# Side-chain replacements in a minibinder against a TusE/DsrC/DsvC family sulfur relay protein

The target was a TusE/DsrC/DsvC family sulfur relay protein from Pseudomonadota.

Target sequence: MNIALITQPAAGDISDWFDADGFFAEPPLWERQVAVRIALEEGIPVLTPKHWEVIDHVRSHYFALGSLPVMRLICRATGLDRHKAHKLFSSGKILWRVAGLPNPGGEAAAYMN

Starting binder sequence: SKEEQKELDIKDLKFMLRQHKKTLRKLAAEIAEAKRSGSSEEEVIRLQEHYARVFKVYKQTQADLKQVEAQ

Backbone model:
Amino acid sequence: MNIALITQPAAGDISDWFDADGFFAEPPLWERQVAVRIALEEGIPVLTPKHWEVIDHVRSHYFALGSLPVMRLICRATGLDRHKAHKLFSSGKILWRVAGLPNPGGEAAAYMN
Amino acid sequence: SKEEQKELDIKDLKFMLRQHKKTLRKLAAEIAEAKRSGSSEEEVIRLQEHYARVFKVYKQTQADLKQVEAQ
């Protein structure tokens, strides 16, 4: 993903929202419009109620525990199976980026693959 | 397949255990430092409450892994 293309449409200050690896660097400033913008970049033109349920779960888990919820946990919390979850978000990285969460570190990023 | 899902679940649960163990070690160190440096009682309690939340999930994850492996 070329994050620079999306974060610099007309003004360079949009790139300041993301780190060098493409993760949102300002978690307290996240709002649903940020998720919509990132999702569109990732090929998700509409965030349905189920998308928001998954996003909300991931964000709630992160702020309570400080870690990424694994797909097993997401599926149990939302009632999705792994195939349906994959159709909503094609990778864990896309989900984490849409949820506007900070760079998770190398081991977590590799797991999200 | 059922076997593929089991393998993915085991991978997920093992990853969670590693991450929670790291967090518990970090929080234990932060609690010790807060006490040594004379941080407020409120700050120590907040760190201890965070530790307790992660510890609970860690134990639940251990039990879940045992259950999945026994299938």

All structures and effects on binding were computed, not measured, and reflect a prediction model's assessment of the interface.

Mutant 1. Leucine in place of Gln19, in the binder's first helix, was predicted to weaken binding relative to the start. The glutamine had hydrogen-bonded to target Glu107. Leucine has no polar group for that bond and only grazed target Leu68, apparently a poor exchange in this design.

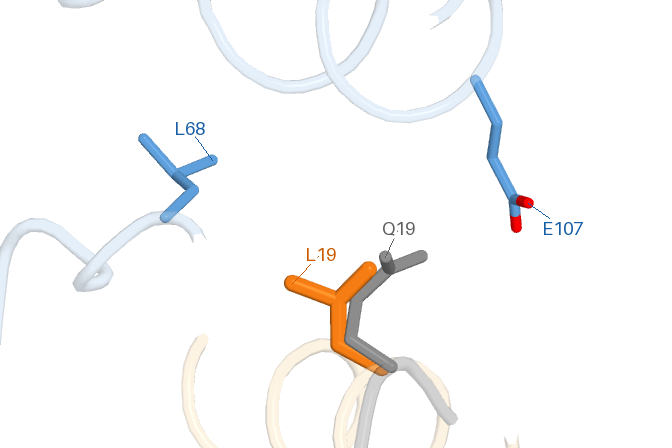
Leucine in place of Gln19, with target Leu68 and Glu107; the old side chain is gray, the new one orange and the target's residues blue. These views use one predicted model apiece and draw its polar contacts as dashes; only those that persist from model to model count as bonds in the text.

Mutant 2. Alanine in place of Asp64, in the second helix, was predicted to be severely damaging. The aspartate had formed salt bridges with target Arg72 and Arg76, and without it the binder could not be placed reliably. Its negative charge probably anchored the helix to this basic patch.

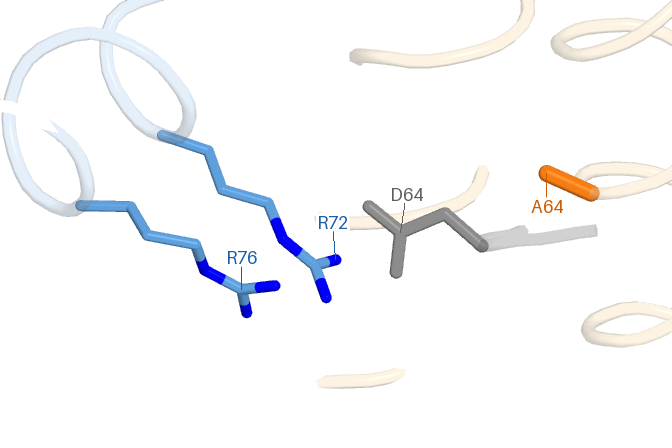
Alanine in place of Asp64, with target Arg72 and Arg76.

Mutant 3. With lysine in place of Asp12 and isoleucine in place of Met16, both in the first helix, the binder greatly underperformed the start in silico. Asp12 had formed a salt bridge with target Arg82 and hydrogen bonds with the target's Tyr111 and the backbone of its Met71 and Arg72. Met16 had rested against target Val70 and Leu73. No dependable complex emerged. Charge reversal beside arginines was a plausible cause, but neither replacement was tested alone.

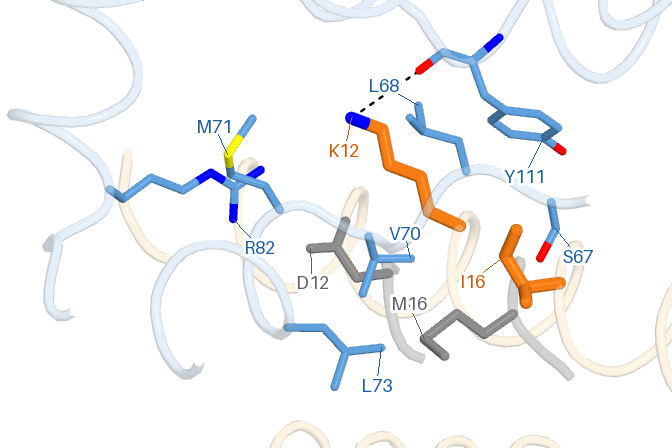
Lysine in place of Asp12 and isoleucine in place of Met16, with target residues including Val70, Met71, Leu73, Arg82 and Tyr111.

Mutant 4. Glutamate in place of Leu13, in the first helix, was predicted to be harmful. Leucine's packing against target Arg72 gave way to a salt bridge, but binder Asp64 lost its own bridge to that arginine. Hydrogen bonds from binder Gln5 to target Arg82 and from binder Asp12 to the target's Met71 backbone also disappeared. The added acid may have competed with an existing pairing.

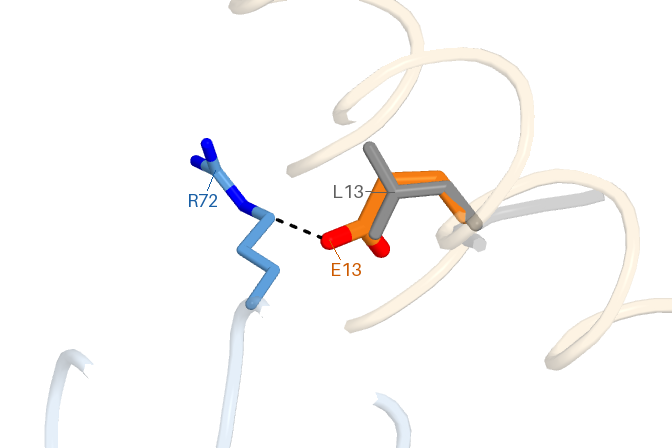
Glutamate in place of Leu13, with target Arg72.

Mutant 5. Methionine in place of Phe15, in the first helix, was predicted to be neutral and was not kept. It lay against target Val70, Glu107, Ala108 and Tyr111 just as phenylalanine had, suggesting that this site did not require an aromatic ring.

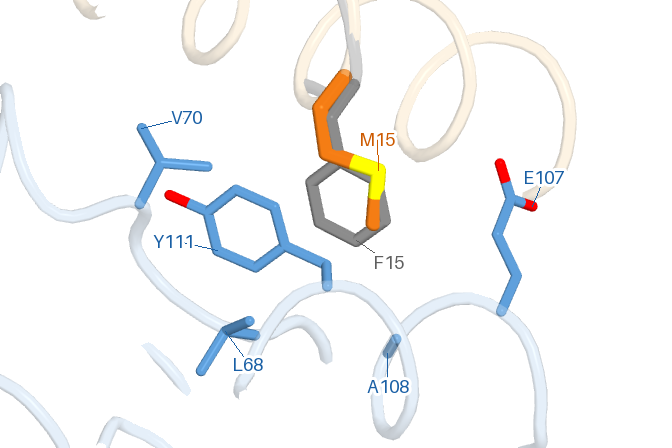
Methionine in place of Phe15, with target Leu68, Val70, Glu107, Ala108 and Tyr111.

Mutant 6. Tyrosines in place of Asp9 and Arg18, both in the first helix, were predicted to be highly deleterious. Asp9 had paired with target Arg72 and Arg82, and Arg18 with target Glu107. Uncharged rings cannot form those salt bridges, and the mutant's position on the target was uncertain. The effects of the two replacements could not be separated.

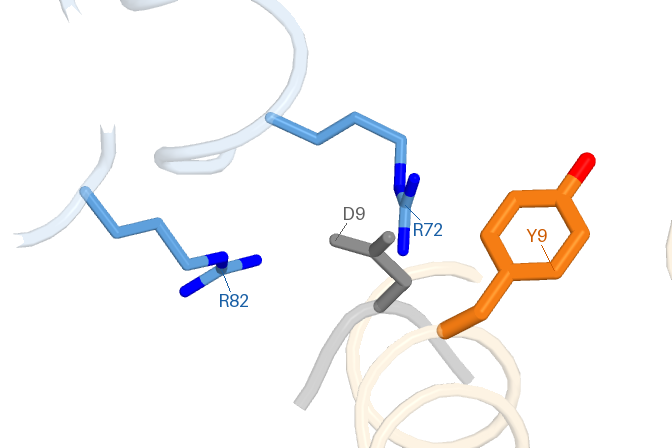
Tyrosine in place of Asp9, with target Arg72 and Arg82.

Mutant 7. Leucine in place of Phe15 was predicted to strengthen binding, and this mutant became the best design so far. Leucine retained contact with target Val70, Glu107 and Tyr111, though not Ala108. Elsewhere, binder Val54 settled against target Leu65, while binder Gln5 stopped packing against target Arg82. The more compact side chain may have let the helices seat better.

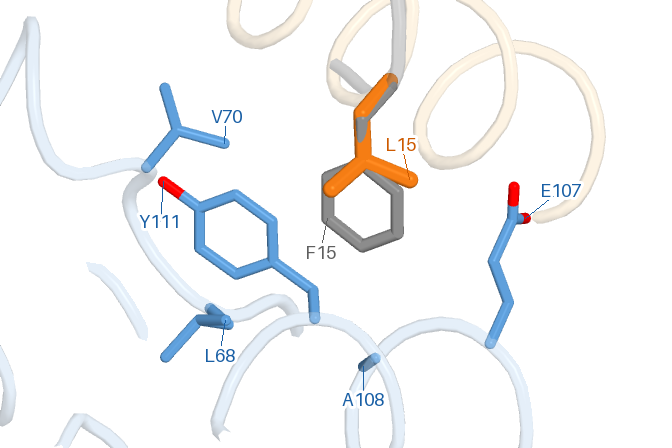
Leucine in place of Phe15, with target Leu68, Val70, Glu107, Ala108 and Tyr111.

Mutant 8. With leucine in place of Gln19 and aspartate in place of Gln60, the binder outperformed the best design so far in silico, and both replacements were carried forward. Position 19 traded its hydrogen bond to target Glu107 for glancing contact with target Ser67 and Leu68, and binder Lys22 lost its salt bridge to that glutamate. Position 60, in the second helix, had no persistent target contact before or after. These contacts did not explain the gain. Because Leu19 alone had fared worse in mutant 1, the difference might have come from Asp60, the Leu15 background or the combination.

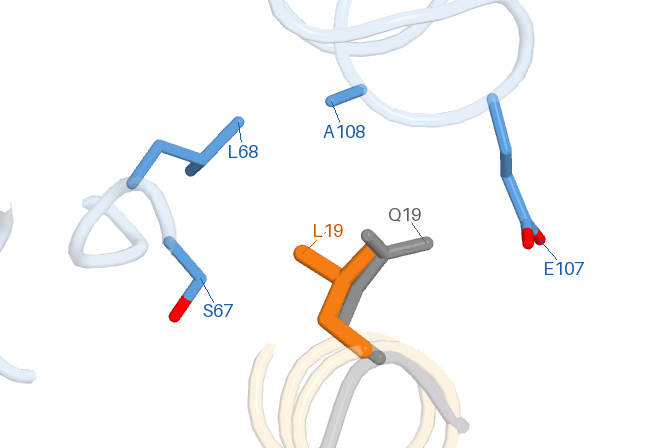
Leucine in place of Gln19, with target Ser67, Leu68, Glu107 and Ala108.

Mutant 9. Serine in place of Asp12 was predicted to weaken binding sharply. The aspartate had nestled against target Val70, Arg72 and Tyr111, paired with target Arg82 and made hydrogen bonds to the tyrosine and nearby backbone. The mutant gave no trustworthy bound structure. Serine, although polar, probably lacked the reach and charge to sustain this network.

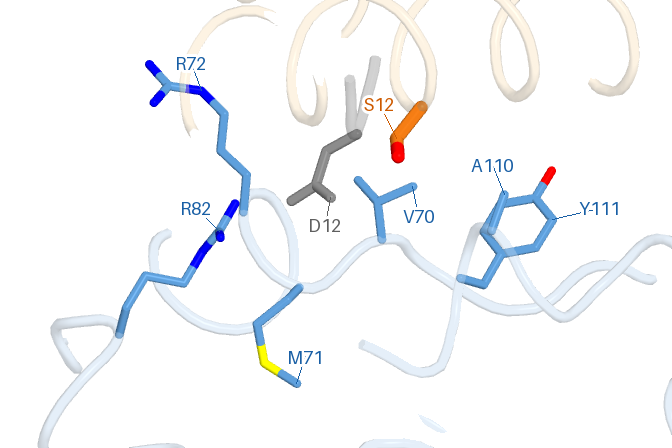
Serine in place of Asp12, with target Val70, Met71, Arg72, Arg82, Ala110 and Tyr111.

Mutant 10. Isoleucine in place of Val54, in the second helix, was predicted to be deleterious. Either side chain touched target Leu65, but with isoleucine, binder Leu15 parted from target Val70 and binder Met16 from target Pro69. The extra carbon may have shifted the binder enough to loosen the first helix's packing.

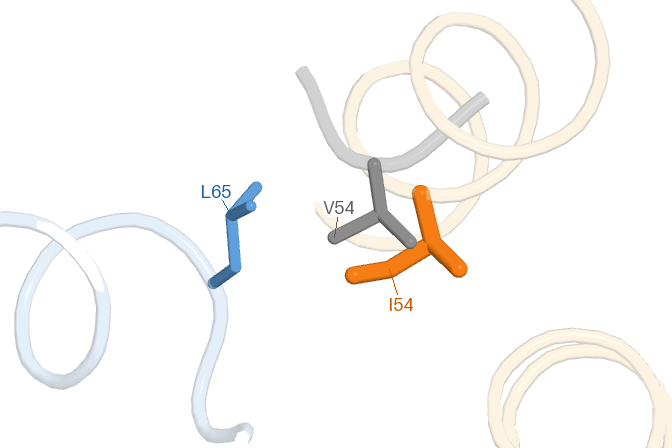
Isoleucine in place of Val54, with target Leu65.

Mutant 11. Lysine in place of Leu15 was predicted to be very harmful. Leucine had contacted target Val70, Glu107 and Tyr111, whereas lysine kept only the tyrosine and formed no salt bridge with the glutamate. Binder Asp12 also lost its hold on target Tyr111 and the Met71 backbone. A charge at this packing site appeared to unsettle the neighboring polar network.

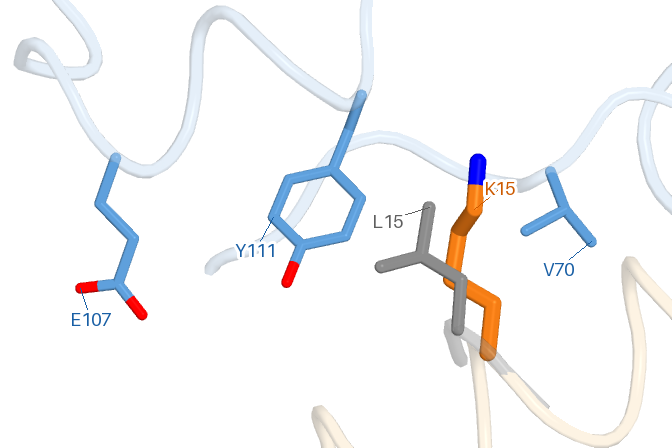
Lysine in place of Leu15, with target Val70, Glu107 and Tyr111.

Mutant 12. With valine in place of Asp12, the binder underperformed by a wide margin in silico. No reliable binding arrangement was found. Valine's nonpolar side chain could supply neither the salt bridge to target Arg82 nor the aspartate's hydrogen bonds. Like the serine result, this pointed to a need for the carboxylate.

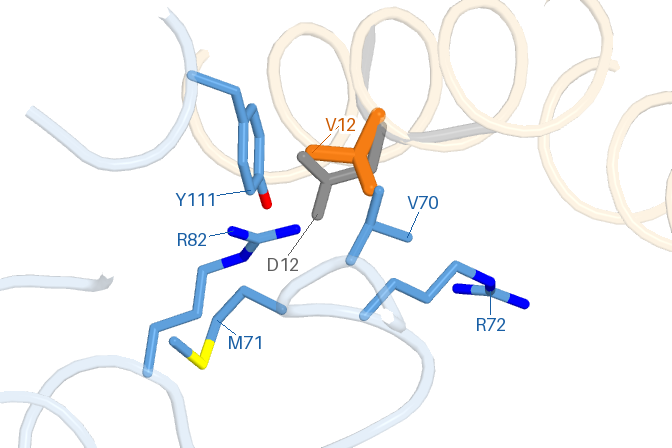
Valine in place of Asp12, overlaid on the earlier design's pose, with target Val70, Met71, Arg72, Arg82 and Tyr111.

Mutant 13. Proline in place of Asp9 was predicted to be severely damaging. It removed the acid that had bridged target Arg72 and Arg82, and left the binder's placement in doubt. Proline also lacks the amide hydrogen used in helical hydrogen bonding, so lost charge, a distorted helix or both could have been responsible.

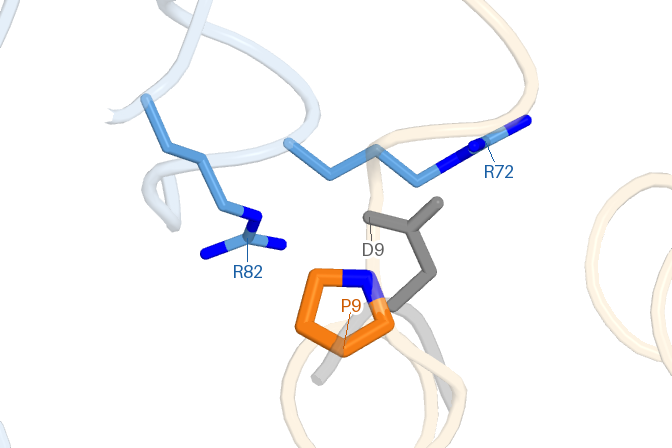
Proline in place of Asp9, overlaid on the earlier design's pose, with target Arg72 and Arg82.

Mutant 14. Alanine in place of Val57, in the second helix, was predicted to be advantageous and joined the best design so far. Alanine preserved the contact with target Leu65, and binder Met16 now also reached target His61. Less bulk may have allowed a closer approach, consistent with the cost of enlarging nearby Val54 on the binder.

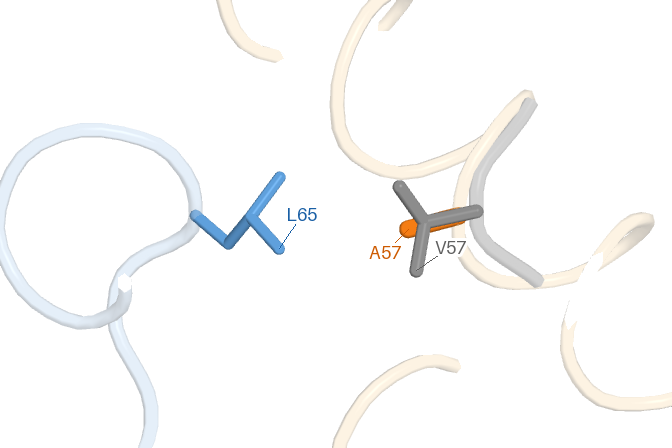
Alanine in place of Val57, with target Leu65.

Mutant 15. Glutamate in place of Gln5, early in the first helix, was predicted to be tolerated, with no clear gain, and was not adopted. A hydrogen bond to target Arg82 became a salt bridge with added packing. That arginine already paired with binder Asp9 and Asp12, so another acid may have had little to add.

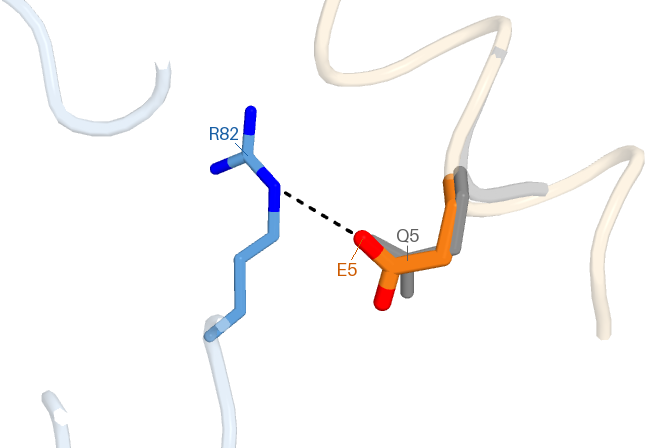
Glutamate in place of Gln5, with target Arg82.

Mutant 16. Histidine in place of Gln5 was predicted to be neutral, and glutamine stayed. The hydrogen bond to target Arg82 vanished, and no lasting contact replaced it. Since neither adding a charge nor losing the bond mattered much, position 5 seemed peripheral.

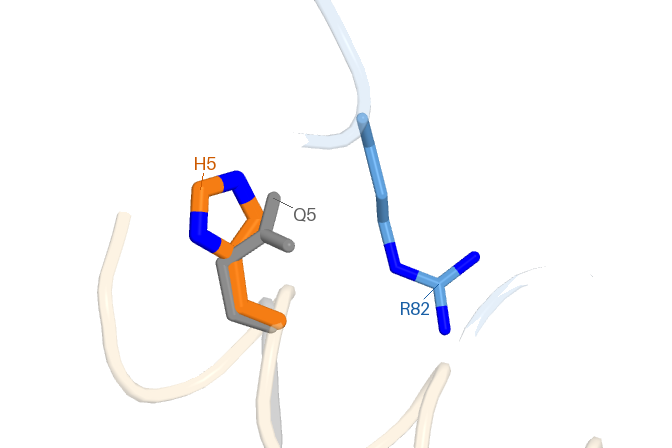
Histidine in place of Gln5, with target Arg82.

Mutant 17. Phenylalanine in place of Met16 was predicted to weaken binding greatly. Methionine had fitted among target His61, Pro69, Val70 and Leu73, while the ring lay against target Leu68, Pro69, Val70 and Tyr111. Binder Asp12 and Leu13 lost their contacts with target Arg72. New packing of binder Asp64 and Val68 against that arginine, and of binder Leu19 against target Glu107, did not compensate. The rigid ring probably could not fit where the flexible chain had, and displaced the interface.

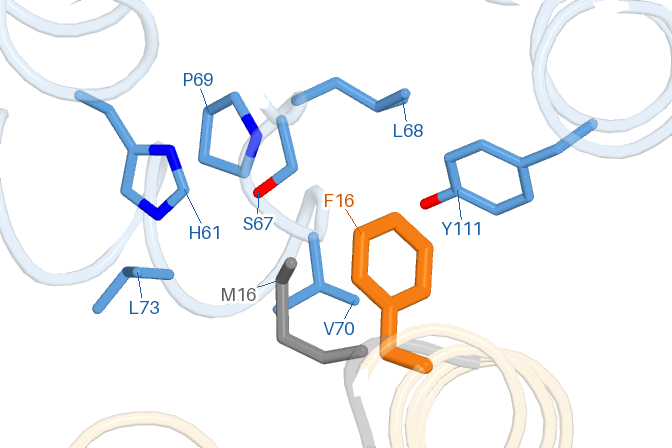
Phenylalanine in place of Met16, with target residues including His61, Leu68, Pro69, Val70, Leu73 and Tyr111.

Mutant 18. Alanine in place of His50, in the second helix, was predicted to be harmless but no improvement, and was not retained. The hydrogen bond to the backbone of target Leu65 was lost, and alanine made no consistent target contact. Binder His20 came to rest against the same leucine, perhaps offsetting the loss.

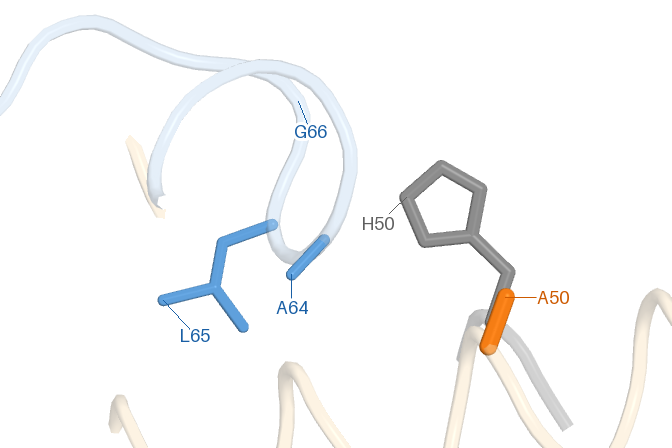
Alanine in place of His50, with target Ala64, Leu65 and Gly66.

Mutant 19. With leucine in place of Arg18, the binder underperformed the best design so far in silico. The salt bridge to target Glu107 was gone, and leucine found no regular partner. Binder Asp12 also lost contact with target Tyr111, and binder Leu15 with target Glu107. Although binder Lys22 took up the glutamate and binder Leu19 reached the tyrosine, the arginine seemed better at holding this region together.

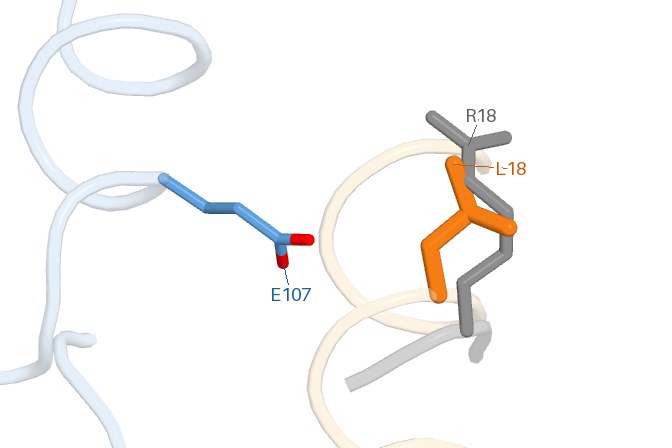
Leucine in place of Arg18, with target Glu107.

The best design overall was mutant 14, with leucine in place of both Phe15 and Gln19, aspartate in place of Gln60 and alanine in place of Val57. It far outperformed the start in silico, and its interface was predicted with confidence.

Final binder sequence: SKEEQKELDIKDLKLMLRLHKKTLRKLAAEIAEAKRSGSSEEEVIRLQEHYARVFKAYKDTQADLKQVEAQ

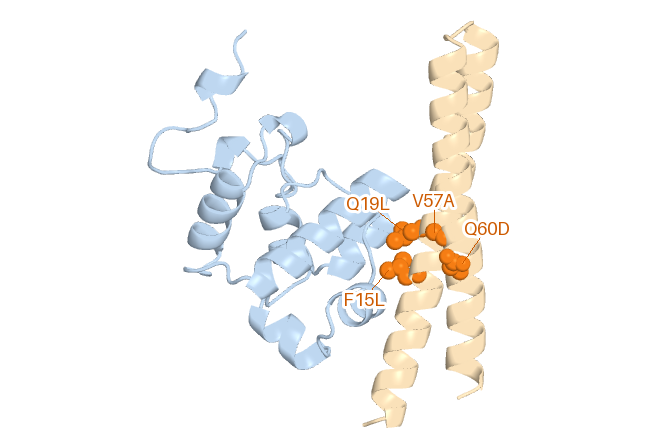
The whole final complex, with the target pale blue, the binder pale orange and side chains that differ from the start as orange spheres.

Against this target, the predictions favored aspartates at binder positions 9, 12 and 64, facing the basic patch of target Arg72, Arg76 and Arg82. The evidence was clearest at 12 and 64, since position 9 was tested only with proline or alongside another replacement. Arginine at 18 supplied the opposite charge for target Glu107.

For packing, the predictions favored nonpolar side chains of restrained size: leucine at 15 against target Val70 and Tyr111, flexible methionine at 16, and valine at 54 and alanine at 57 against target Leu65. Leucine at 19 was favored only in company with binder Leu15 and Asp60, while positions 5 and 50 tolerated the replacements tried. The changes to avoid were removal of the anchoring charges, lysine at 15, a competing acid at 13, proline within the first helix, and added bulk at 16 or 54.